# Nanobody edits against the Massilia DUF6985 domain, residue by residue

The residue to look at first is a phenylalanine on a helix near the start of the target chain. It sits among other greasy side chains, and several positively charged residues surround that patch. The target is the DUF6985 domain-containing protein from Massilia, and the binder is a nanobody (VHH). Everything below, the structures as well as the verdicts on binding, comes from computation; nothing has been measured in a lab.

Target sequence: MNVPNMFGLFKSRPCHHPDLGTLTRSRGMWRGALRLASHPVPVAVSGTRQGPDAAALAAACAAPGLLPGWMPIVARALFDHYAPGLDAYRRGEFDTADDPFPLISKPAEVWKHVKLVFLAASPVDGQMMTELGYETAWDIEHTLCARFVGNDFIELNGSVLPP

Starting nanobody: QVQLVESGGGLVQAGGSLRLSCAASGYTSGIQYYGWFRQAPGKEREGVAAMDILEDETLYADSVKGRFTISRDKGKNTVYLQMDSLKPEDTATYYCAAQGPDDYSDPNIHWGQGTQVTVSS

Modelled complex:
């Protein structure tokens, strides 16, 4: 058997999802896009080379409907992550000449200073985890990740690599 | 840019063994696939063995299964091809190859210069 491009044998054919668009597999995840908060957000869901996991798809597709209830919870977590930096700023520990430190006084104000950059759904310890990745103005070196199992908030992880 | 340099080729009698090495340097963090291909004079280049280093999977051409083994030393950024029970039909120039993930903007396969393997009867 002649296999001129043997690497092609590792690859999965794209598939189409009505809500996520064309799904392609790369780096162990099926990747598409989902409209969240009136803009497209990259989505990564678990699966095998044969296709995405049905449970991961269901979790990703449920996120737009759950997000309004999640936002106050995530805002609190983001604000709690922000607050130690404000203390350091007030003590003069930052060089802010090129990167002004945002002054946020309550959780609801965080949204002006963050960007949702990915949604991911994959199993962790047998439970389907939904992850929302945020870039923030107060921690430009890290992407923060809000994690949910179903409708339950688990944690805000302070440093993740986008999937 | 990734650079690939093969070594370990040579002349060996049928039934013998060789181990080829492929030293990878440069931009290796963006590579997902490594493989060995070969080309005999007058023939098209063919895949011999390949690995997906992200998902830890390997593939072999039917003609080499059970005789050849691809492996990798992560610390040295080196990919190997152990070739046992060599046959005269294995005579070819062997090339190391590398490719990044499917969603990279660079779809190209990166090739080494090749190393000659000659199996005498």
């Amino acid at each position: 058997m002649n296999v001129p491009n043997m690497f092609g044998l590792f690859k999965s054919r794209p598939c189409h999802h009505p809500d996520l668009g064309t799904l392609t597999r790369s780096r162990g995840m099926w990747r598409g896009a989902l409209r969240l908060a009136s803009h497209p957000v990259p989505v990564a869901v678990s699966g095998t080379r044969q296709g995405p996991d049905a449970a991961a798809l269901a979790a990703a597709c449920a996120a737009p409907g759950l997000l309004p209830g999640w936002m106050p919870i995530v805002a609190r977590a983001l604000f709690d992550h922000y607050a130690p930096g404000l203390d350091a700023y007030r003590r003069g520990e930052f060089d802010t000449a090129d990167d002004p430190f945002p002054l946020i006084s309550k959780p609801a104000e965080v949204w002006k200073h963050v960007k949702l950059v990915f949604l991911a759904a994959s199993p962790v310890d047998g439970q389907m985890m939904t992850e929302l990745g945020y870039e923030t103005a107060w921690d430009i070196e890290h992407t923060l990740c809000a994690r949910f199992v179903g409708n339950d908030f688990i944690e805000l992880n302070g440093s993740v690599l986008p999937p | 840019q990734v650079q690939l340099v093969e070594s370990g080729g040579g002349l060996v009698q049928a039934g013998g063994s060789l181990r080829l090495s492929c030293a990878a340097s440069g931009y290796t963090s963006g590579i997902q696939y490594y493989g060995w291909f070969r080309q005999a004079p007058g023939k098209e280049r063919e895949g011999v063995a390949a690995m997906d280093i992200l998902e830890d999977e390997t593939l072999y051409a039917d003609s080499v299964k059970g005789r050849f083994t691809i492996s990798r030393d992560k610390g040295k950024n080196t990919v190997y091809l152990q070739m046992d029970s060599l046959k005269p039909e294995d005579t070819a120039t062997y090339y190391c190859a590398a490719q990044g993930p499917d969603d990279y903007s660079d779809p190209n396969i990166h090739w080494g210069q090749g190393t000659q393997v000659t199996v005498s009867s």

Binder numbering simply counts along the chain shown, not by an antibody scheme.

That phenylalanine is the target's F7. With the target's M6, L9 and F10 it forms the greasy patch, while the target's K11, R25, R27 and R49 supply the positive charge. In the starting model, the binder's Y33, A50 and A97 cover F7, its L59 covers L9 and F10, and its acidic residues D52, E55, E57, D102 and D103 pair with the charged rim. This starting nanobody is the first template, and each candidate is compared with the template of the moment.

## 1. Y33V, M51I and E55W

This candidate edits Y33 in CDR1 together with M51 and E55 in CDR2. Predicted binding is greatly reduced, and the template stays. In the template, Y33 packs against the target's F7, F10 and K11, E55 forms salt bridges with the target's R25 and R49, and M51 only grazes F10. The model of the candidate settles on no reliable placement, so its new contacts can't be read. One likely factor is charge: tryptophan cannot replace glutamate's salt bridges to two arginines. With three edits at once, though, the blame can't be assigned.

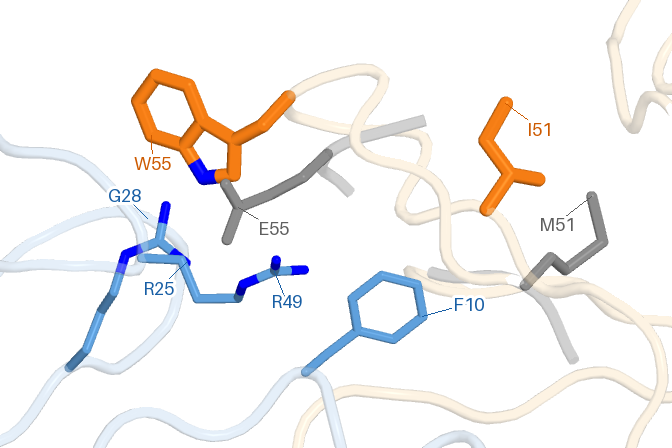
Close-up of E55W and M51I, with the old side chains in gray, the new ones in orange and the target's F10, R25, G28 and R49 in blue. These views use one predicted model apiece and draw its polar contacts as dashes; the text goes by what most predictions agree on, which may be fewer bonds.

## 2. G35Y

Here a single edit puts a tyrosine at G35, at the end of CDR1. It is disfavored by the calculation, so the template is kept. G35 has only a slight contact with the target's F7, and the edited version gives no dependable pose. Glycine has no side chain and tyrosine has a large one, so a lack of room is a reasonable inference.

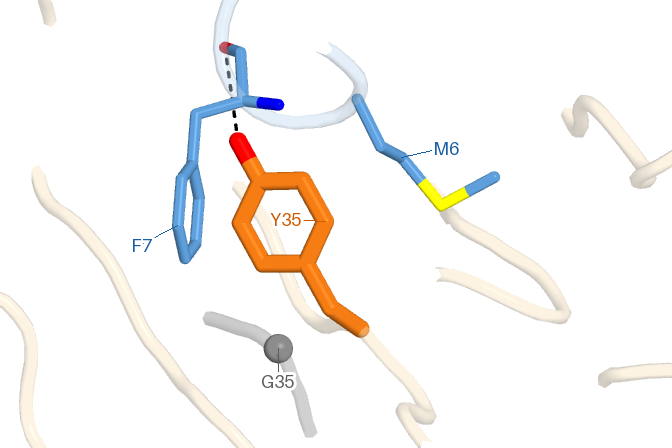
Close-up of G35Y beside the target's M6 and F7.

## 3. G35T and D102E

Threonine now replaces G35, and D102 in CDR3 becomes glutamate. The pair is predicted to destabilize the complex, and the template remains in place. D102 packs against the target's K11 and forms a salt bridge with it; G35 just grazes F7. Once more the model doesn't commit to a binding position. Glutamate keeps the negative charge, so lost charge is not the explanation. Added size at either position could be, but the two edits are not separated.

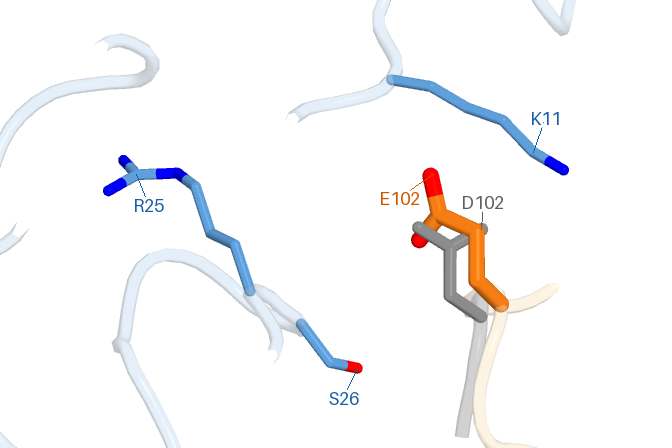
Close-up of D102E near the target's K11, R25 and S26.

## 4. Q32M and M51S

This candidate changes Q32 in CDR1 to methionine and M51 in CDR2 to serine. Predicted binding is reduced, and the edits are dropped. Both original residues are marginal: Q32 lightly touches the target's R27, and M51 does the same to F10. No trustworthy pose emerges for the candidate, so the contacts explain little. Methionine does give up polarity next to a charged arginine, which may contribute.

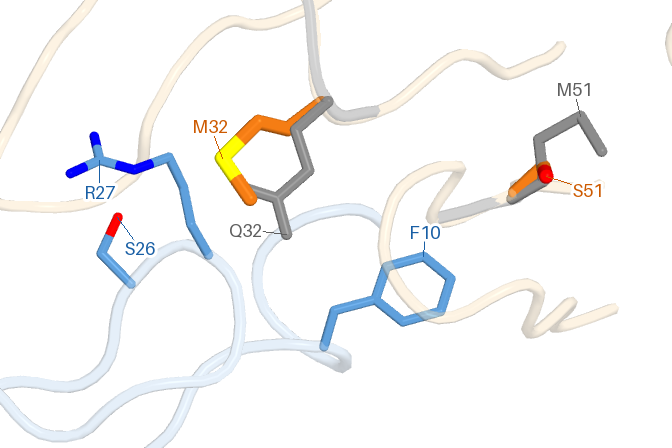
Close-up of Q32M and M51S, laid onto the earlier design's pose, with the target's F10, S26 and R27.

## 5. Q32E, L54F and I109V

Three edits arrive together: Q32E in CDR1, L54F in CDR2 and I109V in CDR3. Predicted binding is improved, and all three are carried into the new template. The clearest change is at position 32, where the glutamate side chain hydrogen-bonds to the backbone of the target's R27 and packs against that residue. F54 stays packed on R27, as L54 was, and V109 stays on F7.

There are losses too. Y33 no longer packs on K11, E55 swaps its salt bridge with R49 for simple packing, and the backbone hydrogen bond between the binder's G47 and the target's V3 disappears. An acidic side chain suits the neighborhood of an arginine, which may help here, but no single edit can claim the gain.

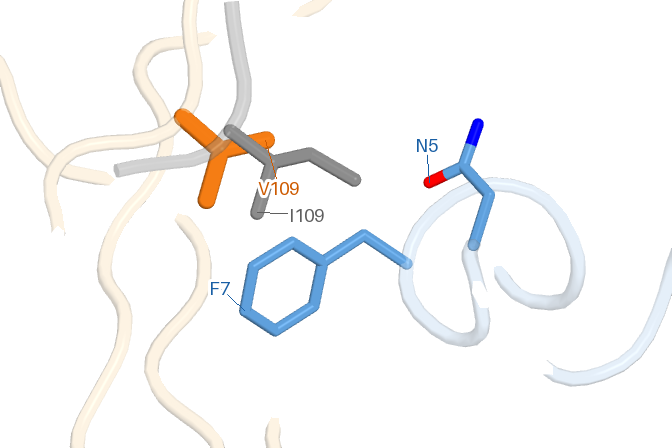
Close-up of I109V beside the target's N5 and F7.

## 6. D52K, D102S and D103G

This candidate replaces three aspartates, one in CDR2 and two in CDR3. It is strongly disfavored by the calculation, and the template stands. Before the edits, D52 packs on the target's F10 and forms a salt bridge with R49, D102 packs on K11, and D103 hydrogen-bonds to S26 and forms a salt bridge with R27. Afterwards there is no pose worth interpreting. The simplest inference is electrostatic: the edits strip negative charge from a positively charged surface, and the lysine adds a positive one. How much each position matters is left open.

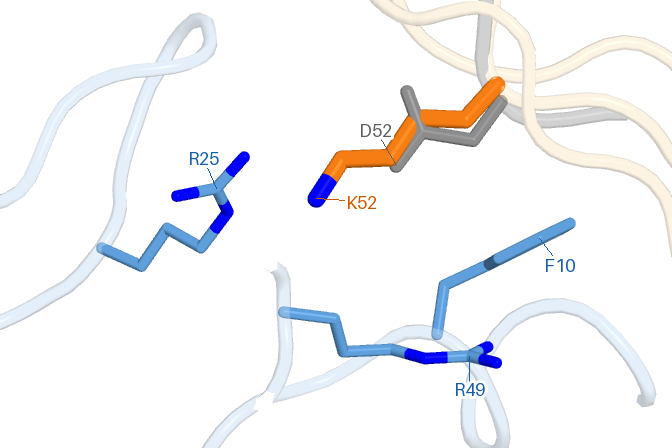
Close-up of D52K near the target's F10, R25 and R49.

## 7. E32D, Y33L and F54Y

The edits shorten the acid at 32, swap the neighboring tyrosine for leucine and add a hydroxyl at 54. Predicted binding is reduced, so none is kept. D32 merely grazes the target's S26 and R27, losing the hydrogen bond to R27's backbone that E32 makes. L33 still packs on F7 and F10, and Y54 even gains a hydrogen bond to R27 while staying packed on it. Elsewhere, P101 loses its packing on R27 and D103 its hydrogen bond to S26. Aspartate's shorter reach is a plausible part of the story, though the three edits remain entangled.

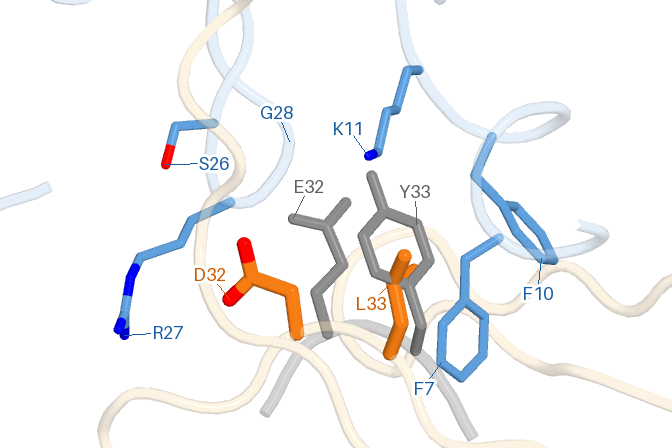
Close-up of Y33L and E32D with the target's F7, F10, K11, S26, R27 and G28.

## 8. F54D and P101S

F54 in CDR2 becomes aspartate and P101 in CDR3 becomes serine. The calculation disfavors the pair, and the template is unchanged. Both original residues pack on the target's R27; both replacements only skim it. E32 also loses its hydrogen bond to R27's backbone.

Some contacts are gained: Y33 packs on K11, E55 forms a salt bridge with R49, and Q99 hydrogen-bonds to K11. They evidently don't compensate in the prediction. Aspartate has the right charge for an arginine but lacks phenylalanine's broad ring, which may be why contact at 54 thins out.

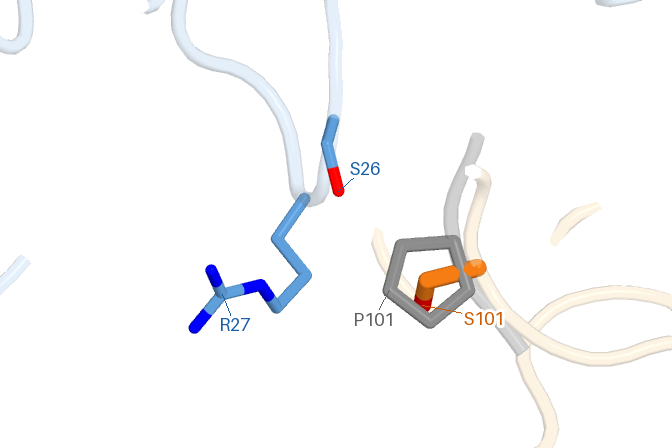
Close-up of P101S beside the target's S26 and R27.

## 9. Y33V and E55D

This candidate trims two side chains, Y33 to valine and E55 to aspartate. Predicted binding falls sharply, and the template is retained. Y33 had been packing on the target's F7 and F10, while E55 held a salt bridge with R25 and packed on R49. The new pose is too uncertain to interpret. Aspartate preserves the charge, so size is the likelier issue: both replacements are smaller than what they replace. Which one hurts more is unknown.

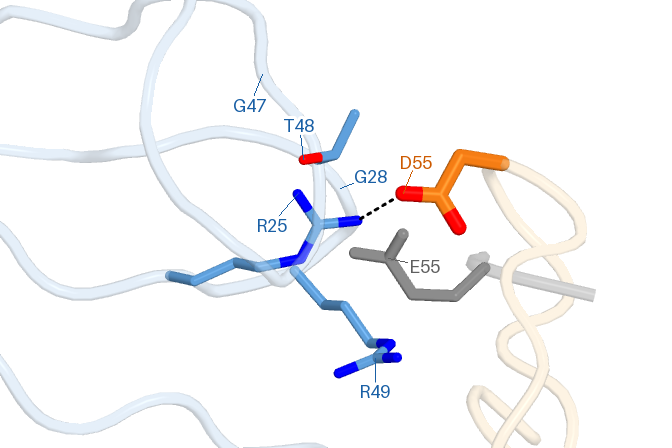
Close-up of E55D near the target's R25, G28, G47, T48 and R49.

## 10. P101G

A lone edit turns P101 in CDR3 into glycine. It is predicted to stabilize the complex and joins the template. The contact it gives up is real, since P101 packs on the target's R27 and G101 only brushes S26. In exchange, the backbones of the neighboring D102 and D103 both gain hydrogen bonds to S26. Glycine is far less rigid than proline, so the loop may adjust more easily to the target. Because the edit stands alone, the predicted gain belongs to it.

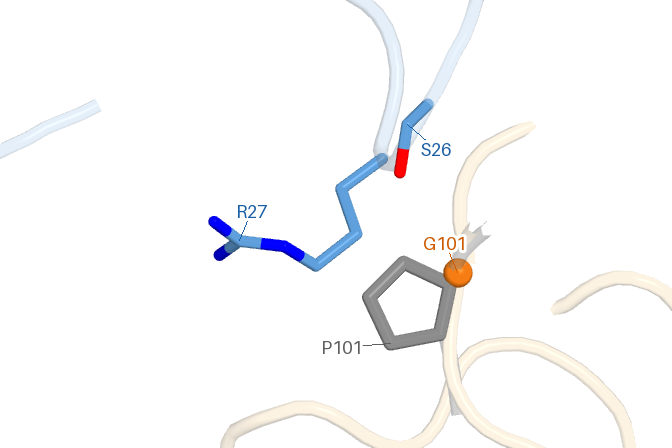
Close-up of P101G with the target's S26 and R27.

## 11. E55R and L59R

Two arginines enter CDR2, at positions 55 and 59. The pair is predicted to destabilize the complex severely, and the template holds. E55 has a salt bridge with the target's R25 and packs on R49; L59 packs on L9 and F10. The candidate's own contacts can't be established. Arginine at 55 would set like charges against each other, and at 59 it would bring charge to a greasy patch. Either could be costly, and the result doesn't say which dominates.

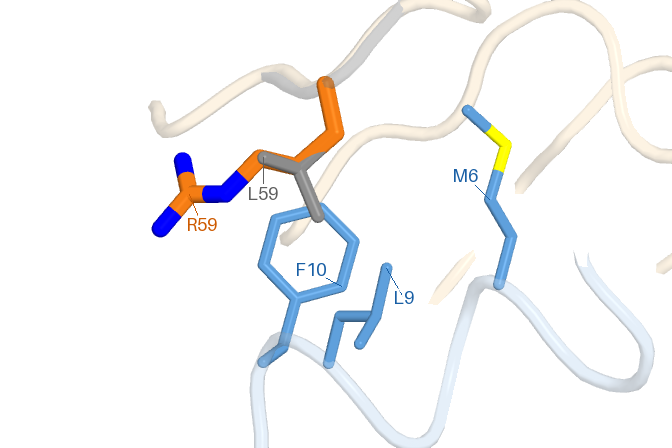
Close-up of L59R, laid onto the earlier design's pose, with the target's M6, L9 and F10.

## 12. Y33R, A50S and A97V

This set touches all three loops: Y33 in CDR1, A50 in CDR2 and A97 in CDR3. Predicted binding is far lower, and nothing is carried forward. All three original residues serve the greasy patch: Y33 packs on the target's F7 and F10, A50 on M6, F7 and F10, and A97 on F7. The model again fails to place the candidate convincingly. Swapping an aromatic ring for a charged chain at 33 is a natural suspect, but the other two edits can't be cleared.

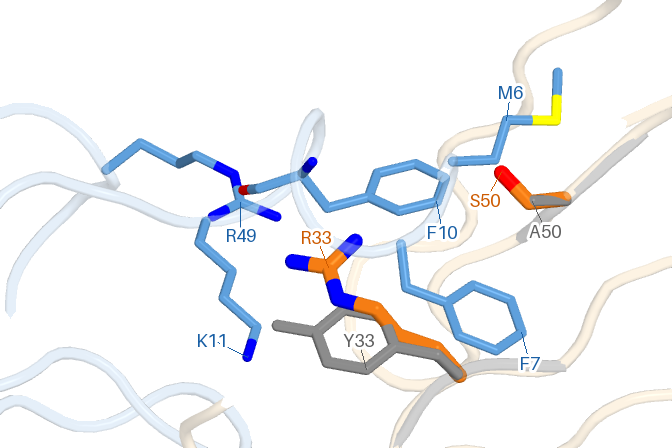
Close-up of Y33R and A50S, laid onto the earlier design's pose, with the target's M6, F7, F10, K11 and R49.

## 13. L59Y

Only L59 in CDR2 changes here, to tyrosine. Predicted binding is essentially unchanged, and the template keeps its leucine. Y59 still packs on the target's L9 and F10 and adds M6, while the binder's E44 picks up packing on the target's M1. Tyrosine's ring can cover a greasy surface much as leucine does, which fits the even result. The extra contacts bring no predicted benefit.

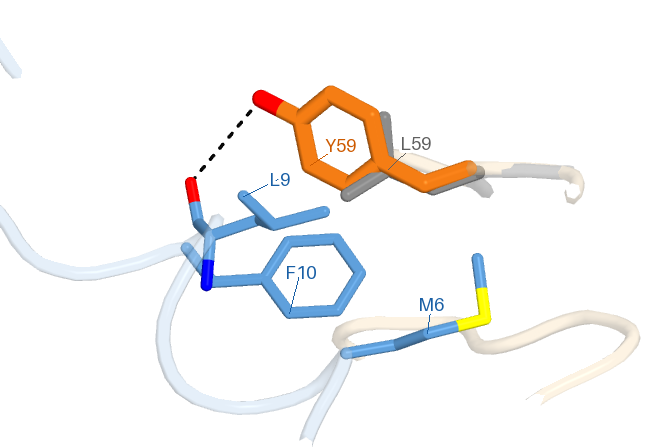
Close-up of L59Y beside the target's M6, L9 and F10.

## 14. A50F

Phenylalanine replaces the small A50 in CDR2. The calculation disfavors it, and alanine stays. The contacts alone don't explain this, because both residues pack on the target's M6, F7 and F10. Crowding is a fair guess, given how much larger phenylalanine is.

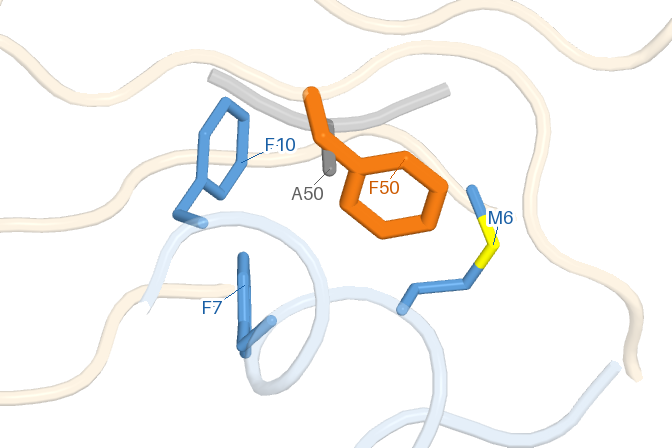
Close-up of A50F with the target's M6, F7 and F10.

## 15. S29I and G30Y

Two neighbors in CDR1 change: S29 to isoleucine and G30 to tyrosine. The pair is favored by the calculation and becomes part of the template. In the old template both residues scarcely touch the target's R27. I29 does no more than that, but Y30 now packs on R27. Tyrosine offers an aromatic surface that glycine lacks, which may account for some of the gain, although the two edits are never tested apart.

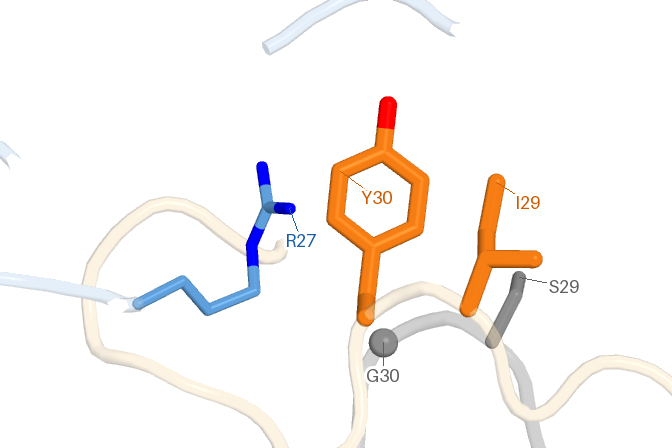
Close-up of S29I and G30Y beside the target's R27.

## 16. S105P

The edit is S105P, in CDR3. Predicted binding comes out level with the template, which is left as it is. Neither serine nor proline has a steady contact with the target, so a neutral result is unsurprising.

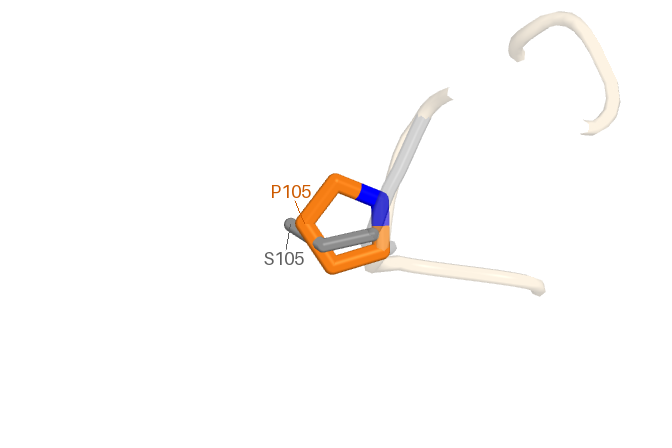
Close-up of S105P, with no target residue close enough to be drawn.

## The overall best

The best design is the template after S29I and G30Y, which also carries Q32E, L54F, I109V and P101G. Its predicted binding is far better than the starting nanobody's, and confidence in the modelled interface is moderate.

Final nanobody: QVQLVESGGGLVQAGGSLRLSCAASGYTIYIEYYGWFRQAPGKEREGVAAMDIFEDETLYADSVKGRFTISRDKGKNTVYLQMDSLKPEDTATYYCAAQGGDDYSDPNVHWGQGTQVTVSS

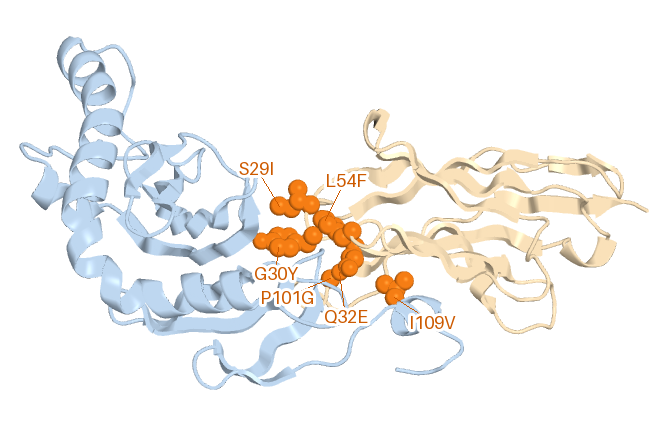
The whole final complex, with the target in pale blue, the binder in pale orange and the side chains that differ from the start as orange spheres.

## What this target wants from a binder

The predictions favor a greasy center with an acidic surround. Over the target's M6, F7, L9 and F10, they favor keeping tyrosine at 33 and a small alanine at 50. At 59, leucine and tyrosine do equally well, while arginine appears only in a heavily disfavored pair. G35 is best left alone, since tyrosine there is disfavored by itself and threonine fares poorly in company.

Around the target's K11, R25, R27 and R49, the binder needs negative charge. D52, E55, D102 and D103 are all worth keeping, though every test of them came with other edits. Even the charge-preserving swaps, E55D and D102E, sit in losing candidates, so length may matter as well as charge.

The target's R27 appears to welcome glutamate at 32 and aromatic rings at 30 and 54, but those gains came in groups. Glycine at 101 has the cleanest support, having been tested alone. What to avoid is positive charge facing the arginines, bulk at 35 or 50, and the assumption that more contacts must mean better predicted binding.